Target, a DNA-binding MarR family transcriptional regulator from Actinomycetes: MHHLAVAAAEMDAAVARRMGLSAGDYLALKHLAVSEEPLGPVELGRLLGLTSGAATGLVDRLEQGGHVQRRPHPSDRRRQTVTVTPQAMQRLVTELQPLAGDIDRAAAALTSDQRRLVAEILAQLAALHRRHAR

Starting design, an 85-residue minibinder: GPEVAARRGEEFARRFLARRASSLITLLAARLAALQARVGFVSFDDWWLFFSAAADIDEDEFRREFRGFLRELRRAKRRARRARR

Predicted structure:
Amino acid sequence: MHHLAVAAAEMDAAVARRMGLSAGDYLALKHLAVSEEPLGPVELGRLLGLTSGAATGLVDRLEQGGHVQRRPHPSDRRRQTVTVTPQAMQRLVTELQPLAGDIDRAAAALTSDQRRLVAEILAQLAALHRRHAR
Amino acid sequence: GPEVAARRGEEFARRFLARRASSLITLLAARLAALQARVGFVSFDDWWLFFSAAADIDEDEFRREFRGFLRELRRAKRRARRARR
Repeated sequence: MHHLAVAAAEMDAAVARRMGLSAGDYLALKHLAVSEEPLGPVELGRLLGLTSGAATGLVDRLEQGGHVQRRPHPSDRRRQTVTVTPQAMQRLVTELQPLAGDIDRAAAALTSDQRRLVAEILAQLAALHRRHAR
Repeated sequence: GPEVAARRGEEFARRFLARRASSLITLLAARLAALQARVGFVSFDDWWLFFSAAADIDEDEFRREFRGFLRELRRAKRRARRARR
């Protein structure tokens, strides 16, 4: 677990540098890119342990850089969502393609059921780590 | 509704990118497509940008499939409105 976490952080730092983003701004962008639900500045700040002012400033920087857009929440117009722009998603996909290909090659001997089991285990481990970080 | 749009966007991305992109990239594109559809931001130019980054795809083929997706999305929205009556 430790070696994977250190390696992931090293890759994240390299990608953030190539994109001209701070480590924190890149982490926020990643959360927005993989989110299953609409996130606003408040929800993003809570996920990252930021004050409301820091979360607003972070979203402002990402928006100024063309990485995200603020939009009205689809079911509550008084709330905002923050979405990754198509250009930022295009860039993230380009940065992640080599790793994504290598992961698929490393998993090539696994059946679809085995790949799903590994994905479930990794998701459970991530959820356990988040629980103990509270 | 937003949930119907999100499901349709996810399904389109997964179906279109099957066997064209890696599993991780397909997941990312499907999540973005679902979220964009949920919040009402569905345009050919925007989706072409991230789908073409995800795989080596023919623009004319993608345009045809995208138009079909829009027709199905509109039909699904009409059915949802009638069902609420």

The site centers on a largely nonpolar helical face of the target, running from P86 through M89, V93 and L96 to A100, with polar Q97 among them. Target V34, E36, P38, R71 and P74 complete it. The binder meets this surface mainly through helices 2 and 3.

All structures and outcomes here are computed predictions, unchecked by experiment. Each trial modifies the reference, the best design so far, beginning with the starting design.

## Trial 1: L24E/F41D

The change is L24E/F41D, and the predicted effect is a looser hold on the target. In the reference, binder L24 on helix 2 rests on target A100, and binder F41, in a loop, lies against target R71. The variant cannot be placed reliably. Two new carboxylates may be more than this starting interface can absorb, though the trial cannot separate their effects.

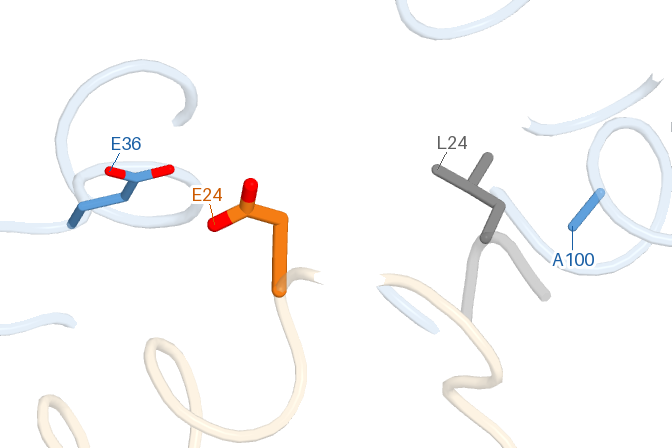
L24E, overlaid on the reference pose near target E36 and A100, with the old side chain gray, the new one orange and target residues blue. The close-ups each come from a single predicted structure, whose polar contacts are dashed; the description keeps to bonds found in a majority of the models.

## Trial 2: L28P

Next to the reference, the L28P variant is predicted to bind worse. Binder L28 only grazes target V34 and L96, yet proline leaves no dependable binding mode. Proline lacks a backbone NH, so the likely cost is distortion of helix 2.

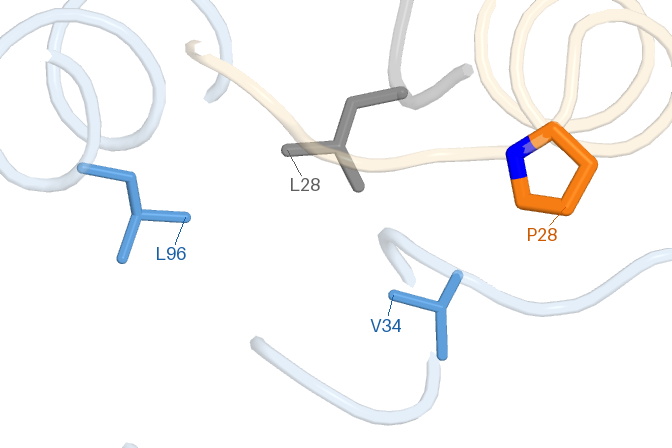
L28P, overlaid on the reference pose beside target V34 and L96.

## Trial 3: A55I

Predicted affinity for the A55I variant goes down. Binder A55, in the loop after helix 3, just brushes target Q97, and with isoleucine the binder's placement becomes uncertain. So light a contact does not explain the loss.

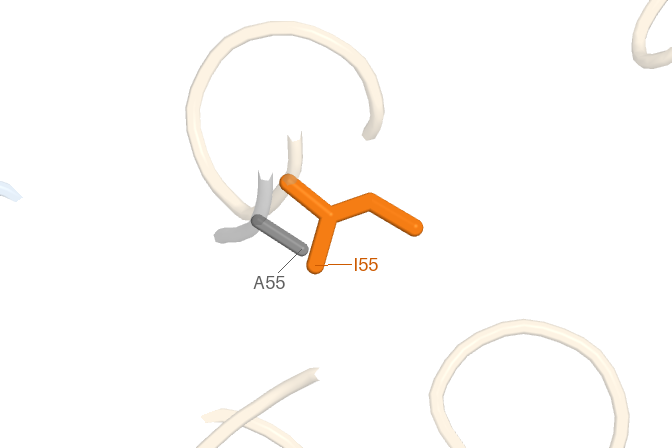
A55I, with no target residue near enough to draw.

## Trial 4: V39H

With V39H, modelled affinity rises sharply. Binder V39 on helix 2 leans on target P74. Histidine keeps that contact, reaches target P38 and T83, and hydrogen-bonds to T81. Binder P2 and R38 also meet target P74, and R38 bonds to the backbone of target E36, while binder L35 leaves target P38. A polar ring plausibly suits this mix of prolines and threonines because it can both pack and hydrogen-bond. V39H is carried forward.

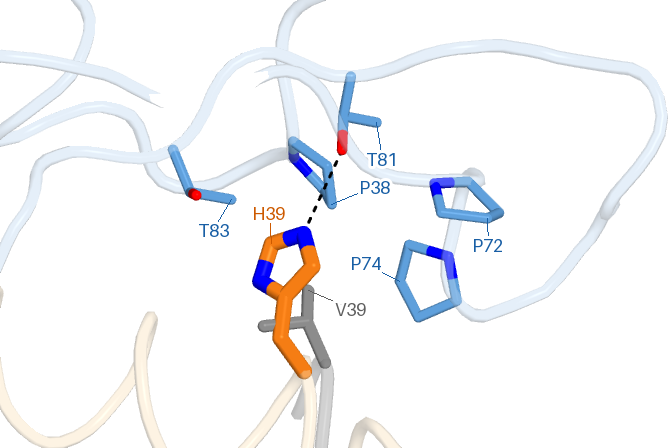
V39H among target P38, P72, P74, T81 and T83.

## Trial 5: R31Y/L49R

The R31Y/L49R mutant looks, in prediction, like a long step backward. Binder R31 on helix 2 forms a salt bridge with target E36, and binder L49 on helix 3 covers target P86 and Q90. The variant has no trustworthy placement. Either removing the charge pair or putting charge into a packing position could be responsible.

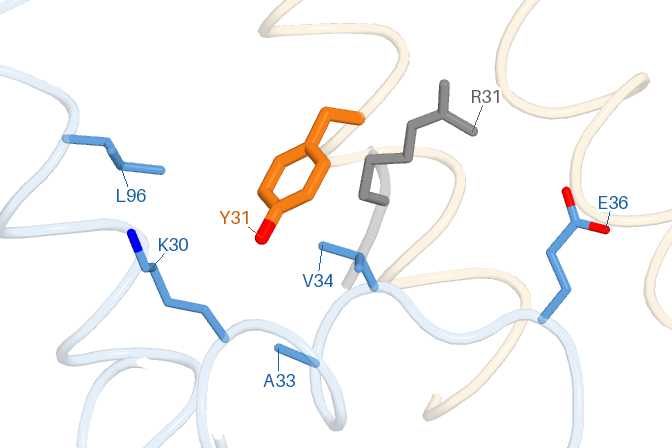
R31Y with target K30, A33, V34, E36 and L96.

## Trial 6: I25L

Should the binder carry I25L, its affinity is expected to fall steeply. Binder I25 on helix 2 nestles among target V93, L96, Q97 and A100, and leucine loses V93. Hydrogen bonds from binder H39 to target T81 and from binder L49 to target Q90 also disappear. Since the two side chains are isomers, shape appears to matter here beyond hydrophobicity.

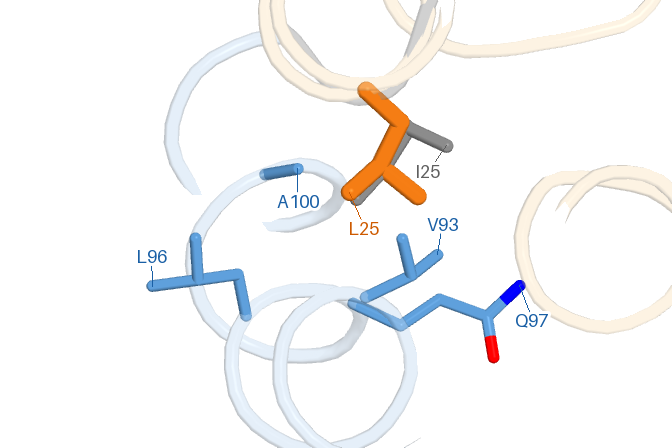
I25L against target V93, L96, Q97 and A100.

## Trial 7: S22K

The substitution is S22K, and the computed hold is much looser. Binder S22, in the loop before helix 2, sits against target A100. With lysine, no convincing complex emerges. A long, charged side chain may not fit where serine approaches the target helix.

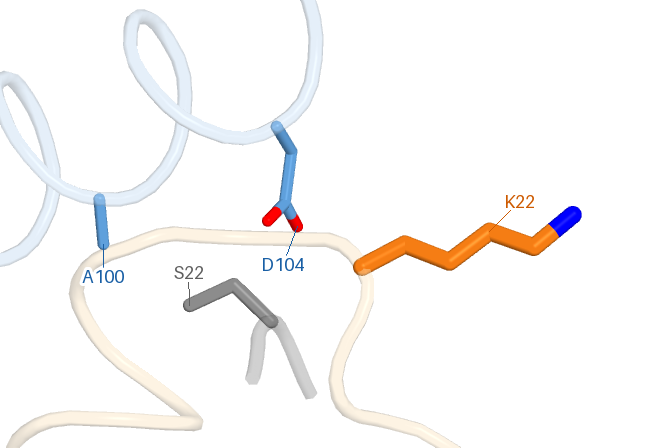
S22K, overlaid on the reference pose near target A100 and D104.

## Trial 8: A54K

Compared with the reference, A54K is predicted to bind far worse. Binder A54 on helix 3 makes a backbone hydrogen bond with target Q97, whereas the variant's position is unresolved. That bond needs a close approach, which a larger side chain probably obstructs.

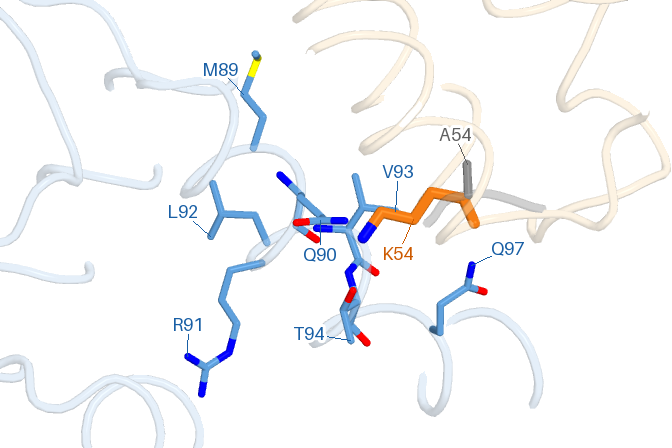
A54K, overlaid on the reference pose near target Q90, V93, T94 and Q97.

## Trial 9: S22R

Predicted affinity for the S22R variant goes far down. The fit of binder S22 against target A100 again gives way to an uncertain arrangement. Arginine, like lysine, might in principle pair with nearby target D104, but both results suggest that bulk or positive charge is unwelcome here.

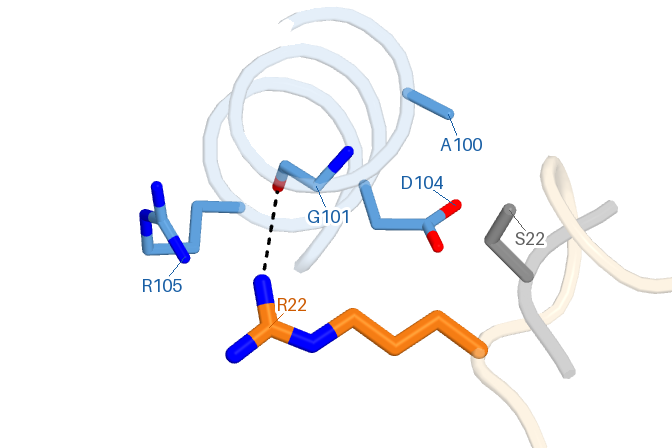
S22R with target A100, G101, D104 and R105.

## Trial 10: I25Q

With I25Q, computed affinity falls heavily. Binder I25 fills the patch between target V93 and A100, and glutamine yields no reliable docking. Burying an amide on this mostly nonpolar surface is probably costly, and glutamine, like leucine, lacks isoleucine's branch next to the backbone.

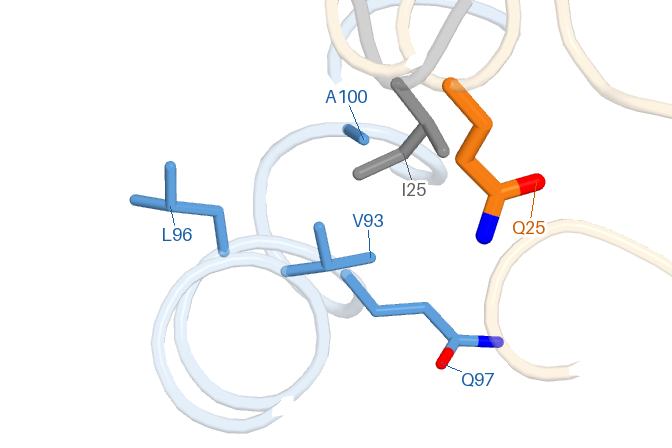
I25Q facing target V93, L96, Q97 and A100.

## Trial 11: F50V

As modelled, the F50V mutant looks like a large improvement. Binder F50 on helix 3 contacts target M89, while valine touches P86 and Q90 as well. On helix 2, binder L24, L28 and R31 gain target L96, M89 and A33, respectively, as binder L32, Q36 and H39 lose target A33, M89 and P38. The smaller hydrophobe may let both helices settle into a better fit. F50V joins V39H in the reference.

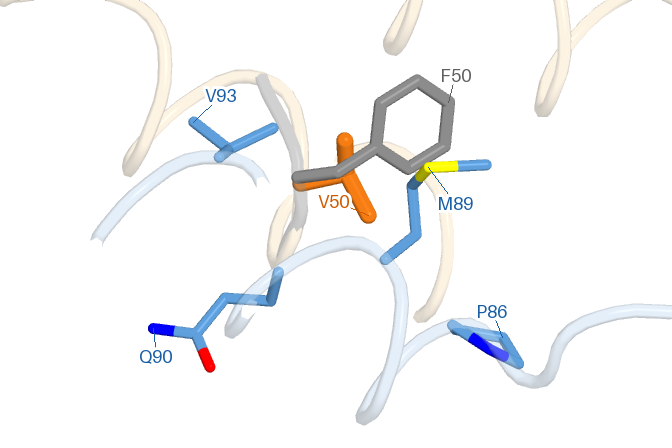
F50V beside target P86, M89, Q90 and V93.

## Trial 12: F41D

If the binder carries F41D, its affinity is expected to hold about steady. The ring of binder F41 lies against target R71, and aspartate makes a salt bridge with the same arginine. One interaction seems to compensate for the other, so this half of trial 1 is tolerable in the present background. The reference keeps F41.

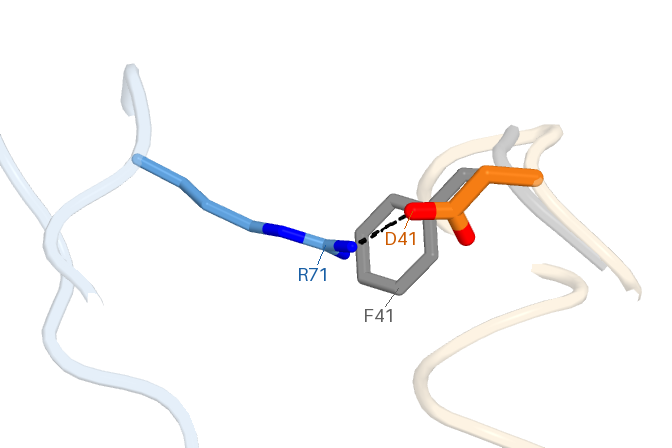
F41D next to target R71.

## Trial 13: A54Q

The change is A54Q, and the predicted grip is far weaker. Glutamine only skims target V93 and Q97, and both binder position 54 and its neighbor A53 lose their backbone hydrogen bonds with Q97. Together with A54K, this suggests that a long side chain, charged or neutral, holds the end of helix 3 away.

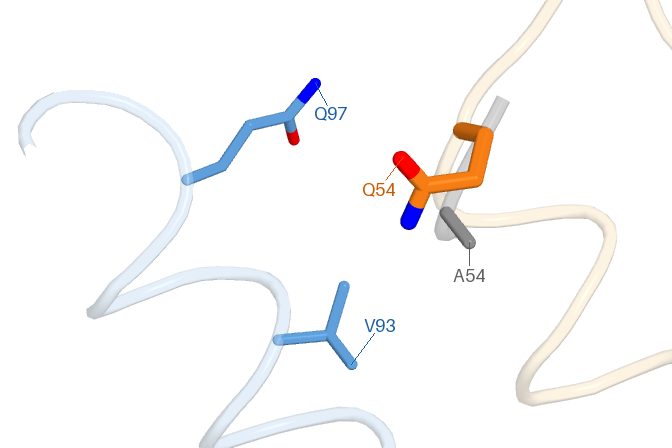
A54Q near target V93 and Q97.

## Trial 14: L32F/L35S

Next to the reference, the L32F/L35S variant is predicted to bind better. On helix 2, binder F32 covers target P86 and M89 as leucine does, while S35 retains little of leucine's contact with target T83. Binder H39 regains its hydrogen bond to target T81, though binder L28, R31 and V50 lose target L92, A33 and Q90, respectively. Broader aromatic packing or extra room for H39 could explain the gain, but neither substitution is tested alone. Both are carried forward.

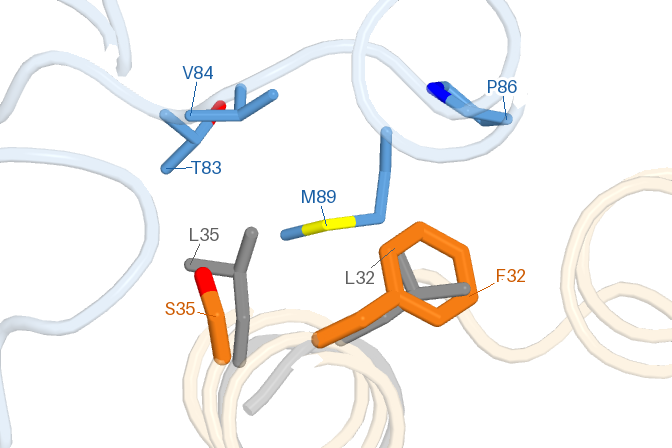
L32F/L35S with target T83, V84, P86 and M89.

## Trial 15: V50N

Predicted affinity for the V50N variant drops sharply. Binder V50 sits on target P86 and M89, and asparagine leaves the complex poorly defined. Asparagine is close to valine in size but polar, so this position appears to need a side chain that is both compact and hydrophobic.

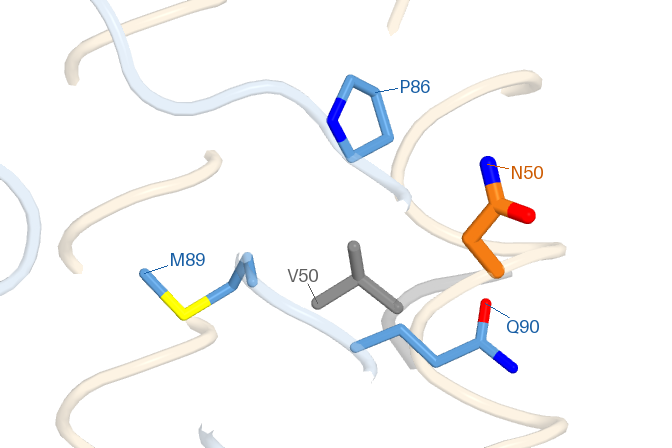
V50N near target P86, M89 and Q90.

## Trial 16: S23N/L24E

With S23N/L24E, modelled affinity stays about where it is. At the start of helix 2, binder S23 makes a backbone hydrogen bond with target D104, and binder L24 rests on target L96 and A100. Their replacements only graze D104 and A100. The contacts do not explain why this costs so little. L24E also appears in trial 1, and a better fit elsewhere may now cushion it. The reference is unchanged.

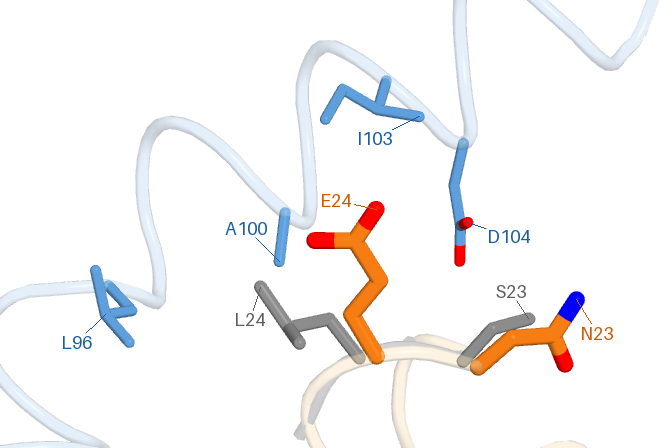
S23N/L24E beside target L96, A100, I103 and D104.

## The resulting design

The best design is V39H/F50V/L32F/L35S, with a confidently modelled interface and far better predicted binding than the start.

Its sequence: GPEVAARRGEEFARRFLARRASSLITLLAARFAASQARHGFVSFDDWWLVFSAAADIDEDEFRREFRGFLRELRRAKRRARRARR

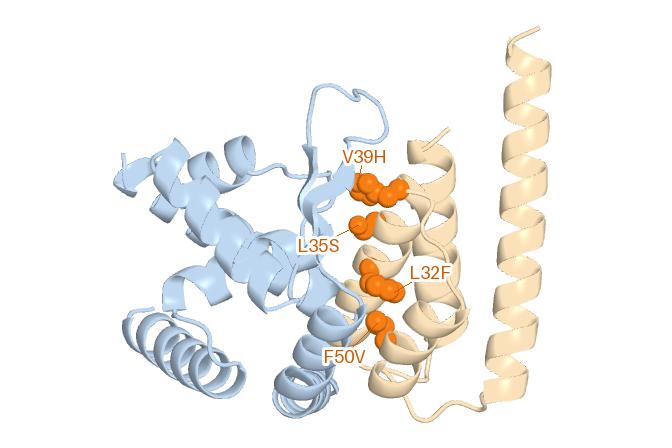
The whole final complex, with the target pale blue, the binder pale orange and side chains that differ from the start as orange spheres.

The predictions favor closely fitted nonpolar side chains along the target's helical face: isoleucine at binder position 25 against target V93, L96 and A100, and compact valine at 50 against target P86 and M89. Histidine at binder 39 suits target P74, T81 and T83, and binder F32 and S35 are favored as a pair. Binder 22 and 54 do best left small, close to target A100 and Q97. Binder R31, paired with target E36, and binder L49 seem worth keeping, although they are tested only together.

The predictions disfavor proline at binder 28, long side chains at 22 or 54, isoleucine at 55, amides at 25 or 50, and ill-fitting hydrophobes such as leucine at 25 or phenylalanine at 50. Binder 23, 24 and 41 accept the polar substitutions tried in the later references, without predicted gain.